Designing a minibinder against glycosyl hydrolase 108 from Comamonadaceae

Target sequence: MSAVAYINELIEREGGYVNDPKDSGGETKFGITLATARAYGYTGPMRDLPHATAQNIYLRRYWVEPKFHLVDEVYPALAECLLDFGVLAGQKTAAAQLQRALNVLNRQQADYDDLEDDGRIGTITLAALRAFLKKRGREGGGVLFGMVVARQSVYLQELAERRPKDEAFQYGWQLNRALGEFLGGKSFLPA

Starting binder: MEFLKKAFEQIMQNNQKVLEQFEKAAEGGSSSSSGLSKKEYEKIDFSFNRLDRLMLRVLAELQ

Modelled complex:
């Protein structure tokens, strides 16, 4: 599914204009807050936010600016996951989880150096992703994808419980750790 | 291959439990006063359906 198709589906599901006084973000249209619309140059009434403007804001904020369109050139399923994760949790959060997963999987920096997990995908992160896929193949790619999805599950589980929880006990972190150990060839715990 | 398939199945199962938690929050609290829990449920449902399809696509590409 293209990023444009995903964003159009998201806009359709987010619906039209809403102004809920209980929401600290204030009025929204197409799921876009007033603050976000202003930050991307829209100065009109939120009720009148055009669909094409909303589409452009989503593409800029969640696809192009975080460089997920460049991940798409290398690993489309991962890019689609990052787009979805970024919309739910923030694009910097999604990008940082990819960087952290790549660091776990670099075999103590034998395959590539540890990335700064700053949520800023650039040439170094993309080079690490390419090196990883070249070295570890399609099965390694499947593990990396699974680890990123598991990290999203952790975020959502914490949100559903409405309180921070110890990450070590969350099922998503356990799966993320097991996937990483599988690809690294290490045992889970001492026998 | 078998390990990865099992891991993805477990992620899908866990995601359904998380979705049920959002559903209960939207219903059990009479959260019509918040409205946000129902909207959050719909967002999460949409995301998990997409992620399930993506996981199945990744598994198919490995076979």
């Amino acid at each position: 599914m293209s990023a444009v198709a995903y964003i159009n589906e998201l806009i359709e599901r987010e619906g039209g204009y809403v102004n809920d006084p209980k929401d600290s973000g204030g009025e929204t249209k197409f799921g876009i807050t007033l603050a976000t619309a202003r930050a991307y140059g829209y100065t009109g009434p939120m009720r009148d936010l055009p669909h094409a403007t909303a589409q452009n804001i989503y593409l800029r904020r969640y696809w192009v600016e975080p460089k997920f369109h460049l991940v798409d050139e290398v690993y489309p399923a991962l890019a689609e996951c990052l787009l979805d994760f970024g919309v739910l949790a923030g694009q910097k959060t999604a990008a940082a989880q990819l960087q952290r997963a790549l660091n776990v999987l670099n075999r103590q920096q034998a395959d590539y150096d540890d990335l700064e997990d700053d949520g800023r995908i650039g040439t170094i992160t993309l080079a690490a992703l390419r090196a990883f896929l070249k070295k570890r193949g399609r099965e390694g790619g499947g593990v990396l994808f699974g680890m990123v999805v598991a990290r999203q599950s952790v975020y959502l589980q914490e949100l559903a419980e409405r309180r921070p929880k110890d990450e070590a006990f969350q099922y998503g972190w356990q799966l993320n750790r097991a996937l990483g150990e599988f690809l690294g060839g290490k045992s889970f715990l001492p026998a | 291959m078998e390990f990865l398939k099992k891991a993805f199945e477990q992620i899908m199962q866990n995601n359904q439990k998380v979705l049920e938690q959002f559903e209960k929050a939207a219903e059990g609290g009479s959260s019509s006063s918040s409205g946000l829990s129902k909207k959050e449920y719909e967002k999460i449902d949409f995301s998990f359906n997409r992620l399930d399809r993506l996981m199945l696509r990744v598994l198919a590409e490995l076979q």

All structures and binding outcomes here are computer predictions, not measurements.

1. Problem: What do the binder mutations F8T/V18M/S34Y do to the starting design? Solution: Predicted binding is greatly reduced, and the candidate has no reliable pose. In the binder's first helix, Phe8 normally lies against the target's Phe145 and Gly146, and Val18 against its Leu156 and Gln157; loop residue Ser34 has no lasting contact. Threonine may be too small to replace the ring, though any of the three mutations could contribute. The start remains the working design.

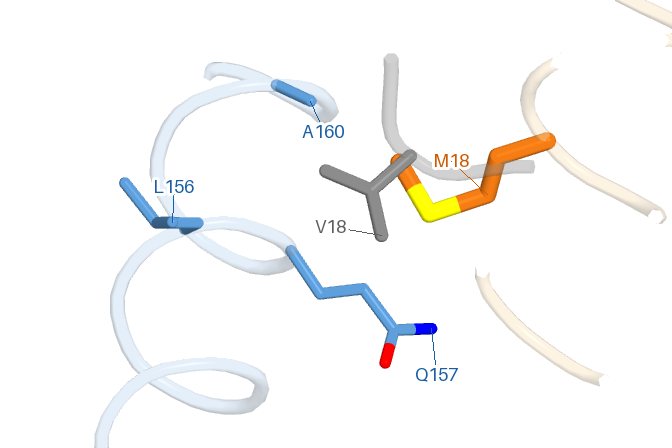
V18M overlaid on the earlier pose near the target's Leu156, Gln157 and Ala160, with the old side chain gray, the new one orange and target residues blue. Here and below, any dashes link polar atoms that lie close in one sampled model; the description keeps to bonds found in a majority of the models.

2. Problem: How does Q10S/S33P/L62D compare with the working design? Solution: It is expected to hurt badly, and no dependable pose emerges. Serine is probably too short to mimic Gln10, which hydrogen bonds to the target's Tyr171 and touches its Leu175. Aspartate puts a charge where Leu62, ending the second helix, rests on the target's Arg138. Ser33 has no steady partner to lose.

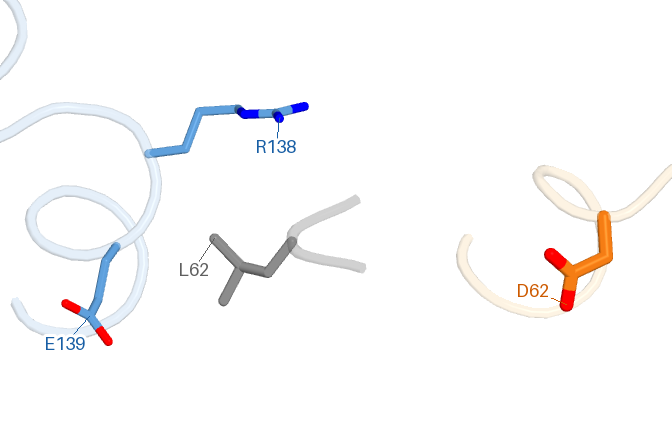
L62D overlaid on the earlier pose, beside the target's Arg138 and Glu139.

3. Problem: What follows from F3Y/S37R/E61A? Solution: Predicted binding is essentially unchanged, so the working design stays. Tyr3 gives up the phenylalanine's packing on the target's Ala178, Leu179 and Phe182, and Ala61 loses a backbone hydrogen bond to its Arg138. In the loop, Arg37 meets the target's Arg163 despite their like charges. Binder Glu40 gains a salt bridge to that same arginine, which may help offset the losses.

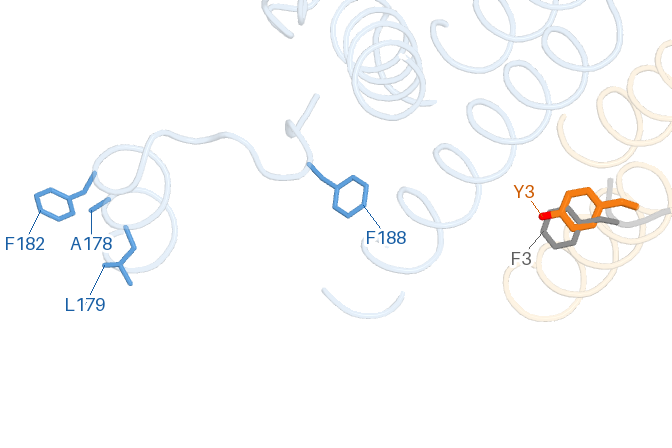
F3Y with the target's Ala178, Leu179, Phe182 and Phe188.

4. Problem: Does F3H/V18A/L51F help or hurt? Solution: It is predicted to destabilize the complex severely. His3 makes no lasting contact, and the smaller Ala18 keeps the target's Gln157 but loses its Leu156. In the second helix, Leu51 sits on the target's Cys81 and Val149, whereas Phe51 meets its Asp84, Phe85, Gln152 and Leu156. The whole binder shifts, perhaps to accommodate the ring.

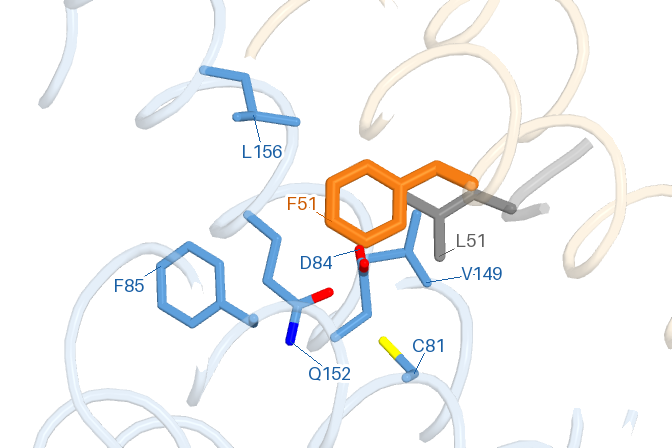
L51F among the target's Cys81, Asp84, Phe85, Val149, Gln152 and Leu156.

5. Problem: What is the effect of I11L/F48W/L54E? Solution: Predicted binding falls sharply, with no trustworthy pose. All three original side chains make nonpolar contacts with the target: Ile11 with Leu175, Phe48 with Leu156, and Leu54 with Glu80 and Phe145. Glutamate at 54 would bring a negative charge beside the target's Glu80, and the larger tryptophan might crowd its site.

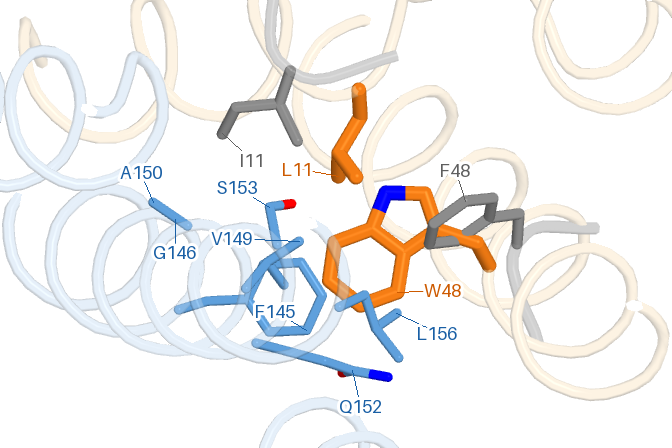
F48W and I11L overlaid on the earlier pose, near target residues including Phe145, Val149 and Leu156.

6. Problem: How does the binder fare with Q10I/K43F/E61M? Solution: The mutations are expected to hurt considerably. Phe43 exchanges a salt bridge to the target's Glu14 for packing on its Leu10, Val87, Leu88 and Trp173, and Met61 keeps the backbone bond to its Arg138. However, binder residues Ile10 and Phe3 both come away from the target. The new hydrophobic patch apparently cannot make up for a loosened first helix.

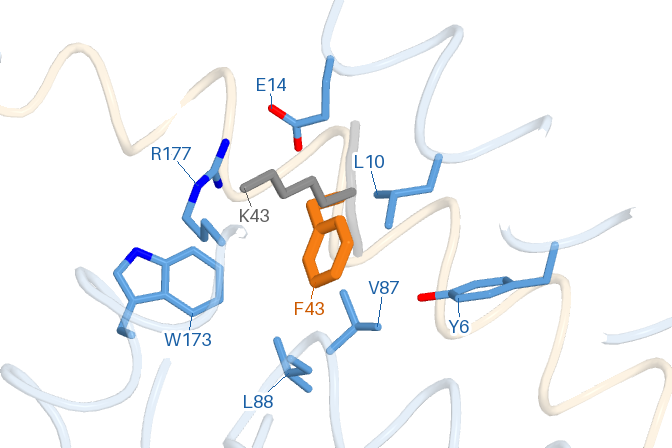
K43F with target residues including Leu10, Glu14, Val87, Leu88 and Trp173.

7. Problem: What happens with F22Q/S33P/S47H? Solution: Predicted binding is improved, and this candidate becomes the working design. Ser47 hydrogen bonds to the target's Asp84 and Gln152 and touches its Leu88. His47 gives up the Gln152 bond but keeps the one to Asp84, and lays its ring against Asp84, Leu88 and Leu156, which plausibly suits this partly polar, partly greasy site. Gln22 keeps the target's Ala160 but not its Leu159, and Pro33 has no steady contact. Elsewhere, binder Asn14 gains a hydrogen bond to the target's Gln157, while binder Gln10 loses its hydrogen bond and Lys43 its salt bridge. No single mutation can be given the credit.

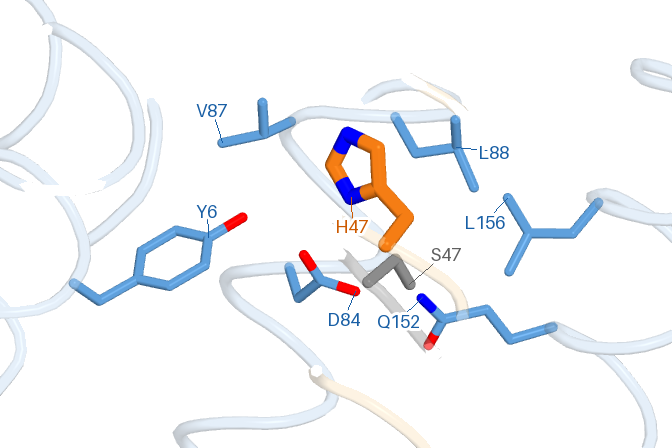
S47H with target residues including Asp84, Leu88, Gln152 and Leu156.

8. Problem: What does E40P/F46Y/L51F do to this working design? Solution: It is predicted to destabilize the complex greatly, leaving the pose uncertain. Proline cannot form Glu40's salt bridge to the target's Arg162 and may disturb the second helix. Tyrosine adds a hydroxyl where Phe46 nestles among the target's Tyr6, Glu9, Leu10 and Arg13. Phenylalanine may again be too bulky at 51, where leucine now contacts the target's Val149, Gln152 and Ser153.

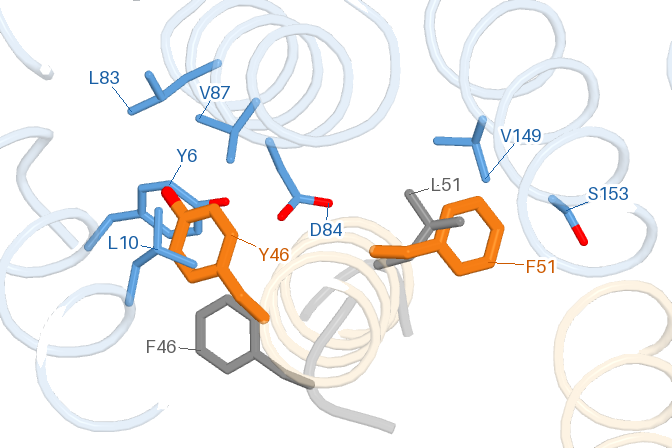
L51F and F46Y overlaid on the earlier pose, near target residues including Tyr6, Leu10, Val149 and Ser153.

9. Problem: Where does N14I/L36F/L62I leave the design? Solution: Predicted binding is much reduced. Ile14 still touches the target's Gln157, but its side chain cannot hydrogen bond, and the contact with the target's Tyr171 goes too. Phe36 extends the loop's packing from the target's Ala160 to its Leu159, while Ile62 only grazes its Arg138 and Gly142. Binder Gln10, Ile11 and Glu40 also lose contacts, so the damage seems widely spread.

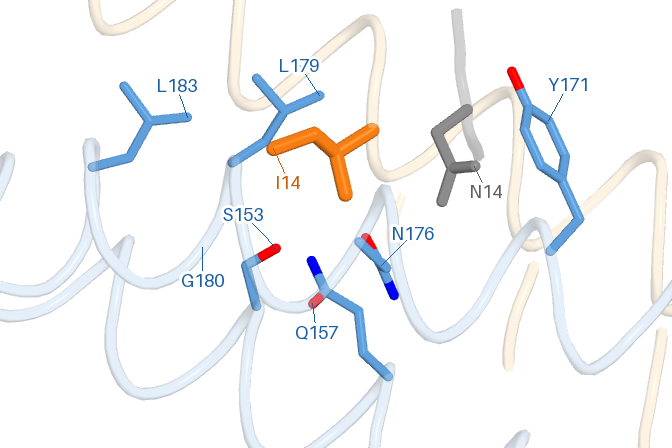
N14I with target residues including Ser153, Gln157 and Tyr171.

10. Problem: What comes of I11P/L51F/L62Q? Solution: These mutations are expected to hurt a great deal, and the binder cannot be placed with confidence. Ile11 fits against the target's Ala150 and Leu175, and proline, lacking a backbone NH, probably disrupts the first helix there. The candidate also repeats the bulky Phe51 and replaces the leucine resting on the target's Arg138.

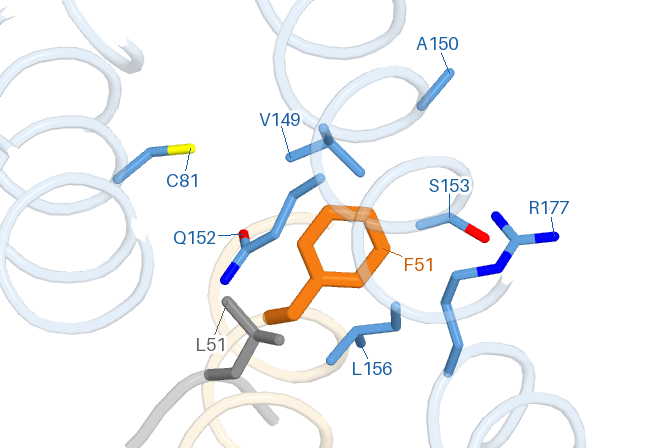
L51F with target residues including Val149, Gln152, Ser153 and Leu156.

11. Problem: Is Q10A/N14A/R57E a gain or a loss? Solution: Predicted binding is reduced. Both alanines barely reach the target's Tyr171, and Ala14 gives up the hydrogen bond to its Gln157, although binder Asn15 forms one instead. Arg57 pairs with the target's Glu80, so Glu57 turns a salt bridge into a meeting of like charges, a likely part of the cost.

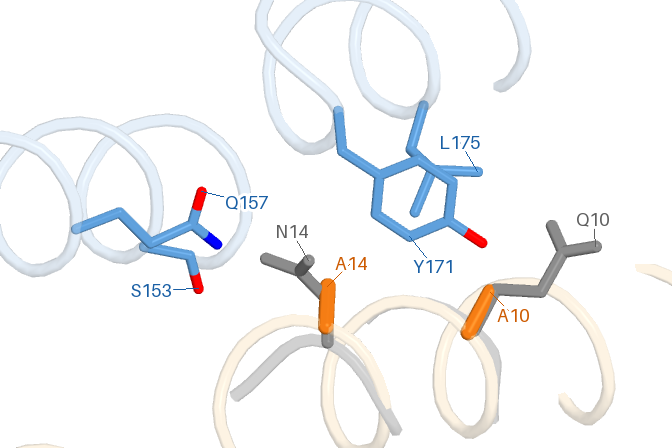
N14A and Q10A with the target's Ser153, Gln157, Tyr171 and Leu175.

12. Problem: How does the complex respond to L4R/R50E/L51I? Solution: The candidate is predicted to destabilize it severely, and no credible pose results. Arginine brings a charge to the nonpolar spot where Leu4 covers the target's Gly142 and Val143. Arg50 forms a salt bridge with the target's Glu80 and lies against its Asp84, both of which should repel glutamate. The effect of the branched Ile51 cannot be separated from these.

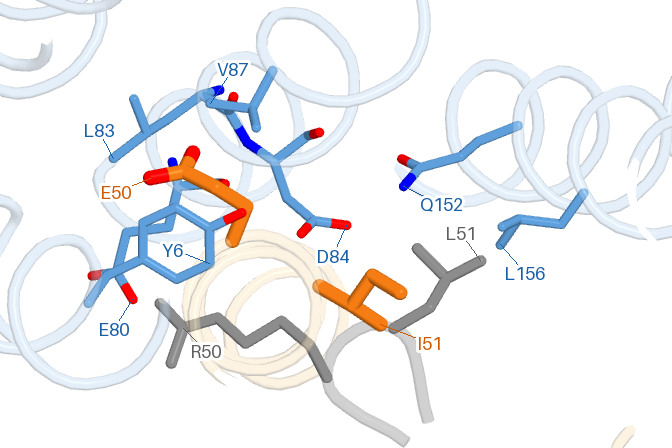
L51I and R50E overlaid on the earlier pose, near target residues including Glu80, Asp84 and Gln152.

13. Problem: What about F3L/A7S/Q21I, all in the first helix? Solution: Predicted binding drops steeply. Leu3 and Ser7 both lose the target's Leu179, Leu3 also leaves its Ala178 and Phe182, and Ile21 finds no partner. Candidate 3 tolerates similar losses, so they are probably not the whole explanation. Here binder Ile11 also loses the target's Ala150 and Leu175, suggesting that more of the helix lets go.

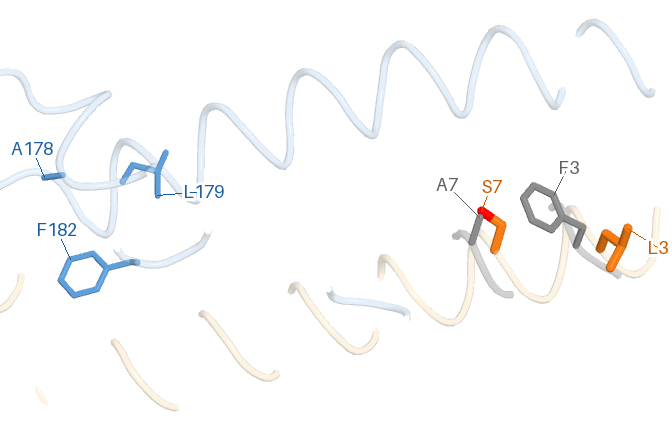
F3L and A7S with the target's Ala178, Leu179 and Phe182.

14. Problem: What does K43E/L54Q/R57K change? Solution: It is expected to hurt. Gln54 hydrogen bonds to the target's Glu80 but abandons the leucine's packing on its Cys81 and Phe145. Lys57 keeps the positive charge yet hardly reaches Glu80, hinting that arginine's length and shape matter. Glu43 gains a contact with the target's Arg13, which apparently does not compensate.

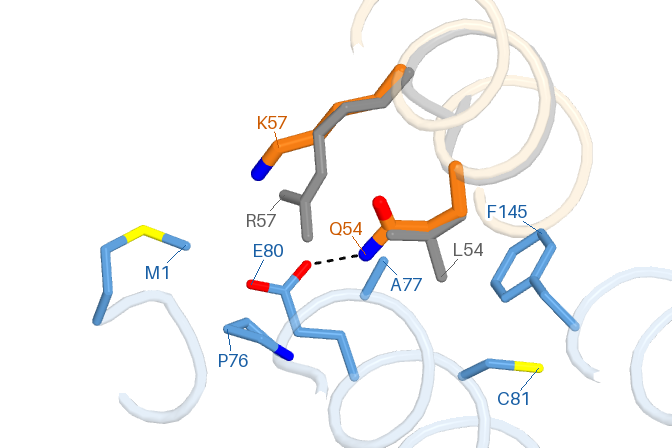
L54Q and R57K with target residues including Ala77, Glu80, Cys81 and Phe145.

15. Problem: How does M1K/Q10V/F48N perform? Solution: Predicted binding is far lower, and the pose is unresolved. Binder Met1 packs on the target's Glu139 and makes a backbone hydrogen bond there, which lysine could in principle keep. More plausible costs are the loss of the Phe48 ring over the target's Leu156 and a short, helix-disfavoring valine where Gln10 reaches its Tyr171.

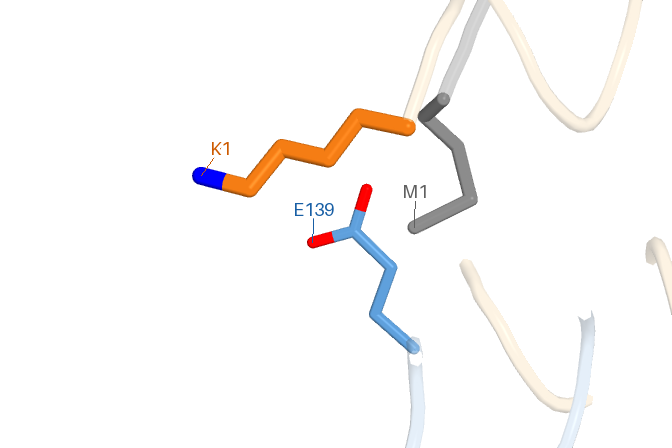
M1K overlaid on the earlier pose, beside the target's Glu139.

16. Problem: What is the result of Q22Y/E40Q/M55A? Solution: The candidate is predicted to destabilize the complex. Tyr22 keeps the target's Ala160 and adds packing and a hydrogen bond to the backbone of its Leu156. However, neutral Gln40 loses the salt bridge to the target's Arg162, and Ala55 no longer reaches its Val149. These losses seem to outweigh the gain.

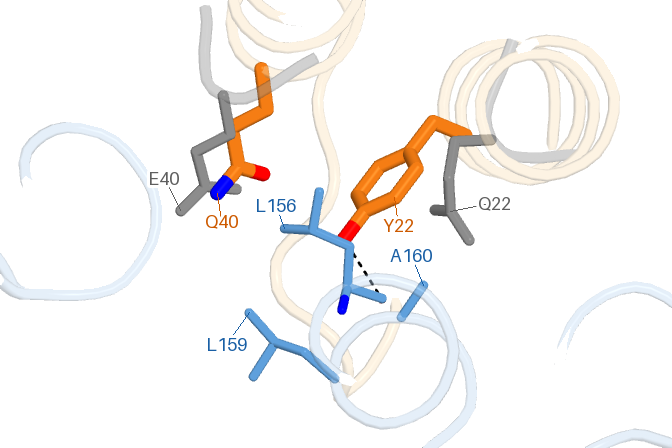
Q22Y and E40Q, with the old binder overlaid on the new pose, near the target's Leu156, Leu159 and Ala160.

17. Problem: How does K17R/F48Y/L51Q compare? Solution: It is expected to help, and it becomes the working design. Tyr48 keeps a ring on the target's Leu156 and adds a hydrogen bond to the backbone of its Gln157. Gln51 still packs on the target's Val149 and Ser153, and now hydrogen bonds to its Gln152 and the backbone of Val149. Both seem to add polar bonds while preserving the fit, though their shares are unknown. Arg17, like the lysine, has no lasting contact.

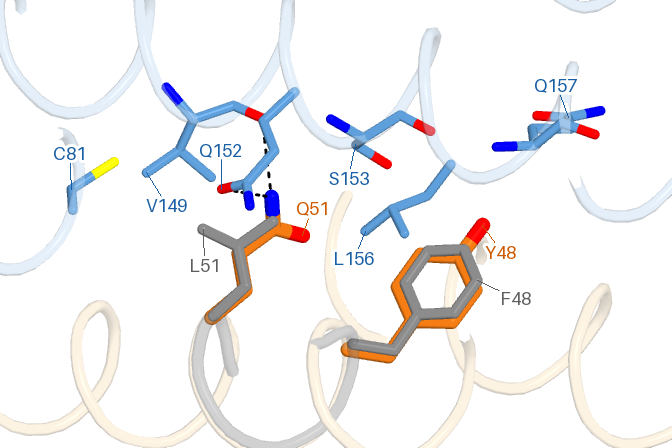
L51Q and F48Y with target residues including Val149, Gln152, Ser153, Leu156 and Gln157.

18. Problem: What does L36F/E61S/L62F do to this working design? Solution: Predicted binding is strongly reduced, with no reliable pose. Larger rings replace Leu36, on the target's Ala160, and Leu62, on its Arg138, and may fit poorly. Glu61's backbone bond to Arg138 is also at risk, though candidate 3 manages without it. The old contacts alone do not explain so large a drop.

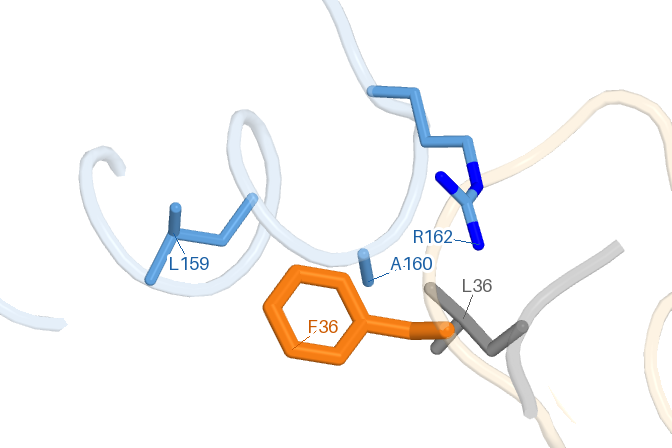
L36F overlaid on the earlier pose, near the target's Leu159, Ala160 and Arg162.

The best design overall is candidate 17, which carries K17R/F22Q/S33P/S47H/F48Y/L51Q. It has a confidently modelled interface and better predicted binding than the start.

Final binder: MEFLKKAFEQIMQNNQRVLEQQEKAAEGGSSSPSGLSKKEYEKIDFHYNRQDRLMLRVLAELQ

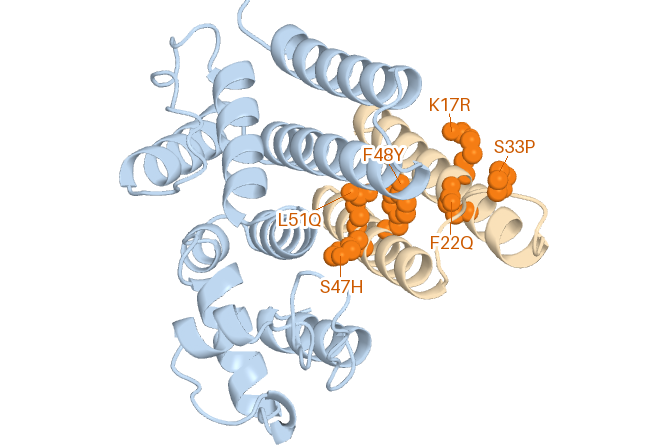
The final complex, with the target pale blue, the binder pale orange and the side chains that differ from the start as orange spheres.

What does this target want from a binder? Since mutations always come in groups, each preference is an inference. The predictions favor two helices with a nonpolar footing: binder Phe3, Leu4, Phe8, Ile11, Leu54, Met55 and Val58 cover the target's surface around Val143, Phe145, Val149, Leu175 and Leu179, while binder Phe46 sits by the target's Tyr6 and Leu10.

In the middle of the second helix, they favor side chains that both pack and hydrogen bond: histidine at 47 for the target's Asp84, tyrosine at 48 for its Leu156 and Gln157, and glutamine at 51 for its Val149 and Gln152. In the first helix, they favor keeping Gln10 and Asn14 by the target's Tyr171 and Gln157. They also favor complementary charges, with arginines at 50 and 57 facing the target's Glu80 and glutamate at 40 facing its Arg162.

The predictions weigh against acidic residues near the target's Glu80, phenylalanine at binder position 51, proline within the helices, and shrinking or charging the nonpolar contacts. Every candidate that replaces binder Leu62 also fares much worse, so keeping it is the cautious choice.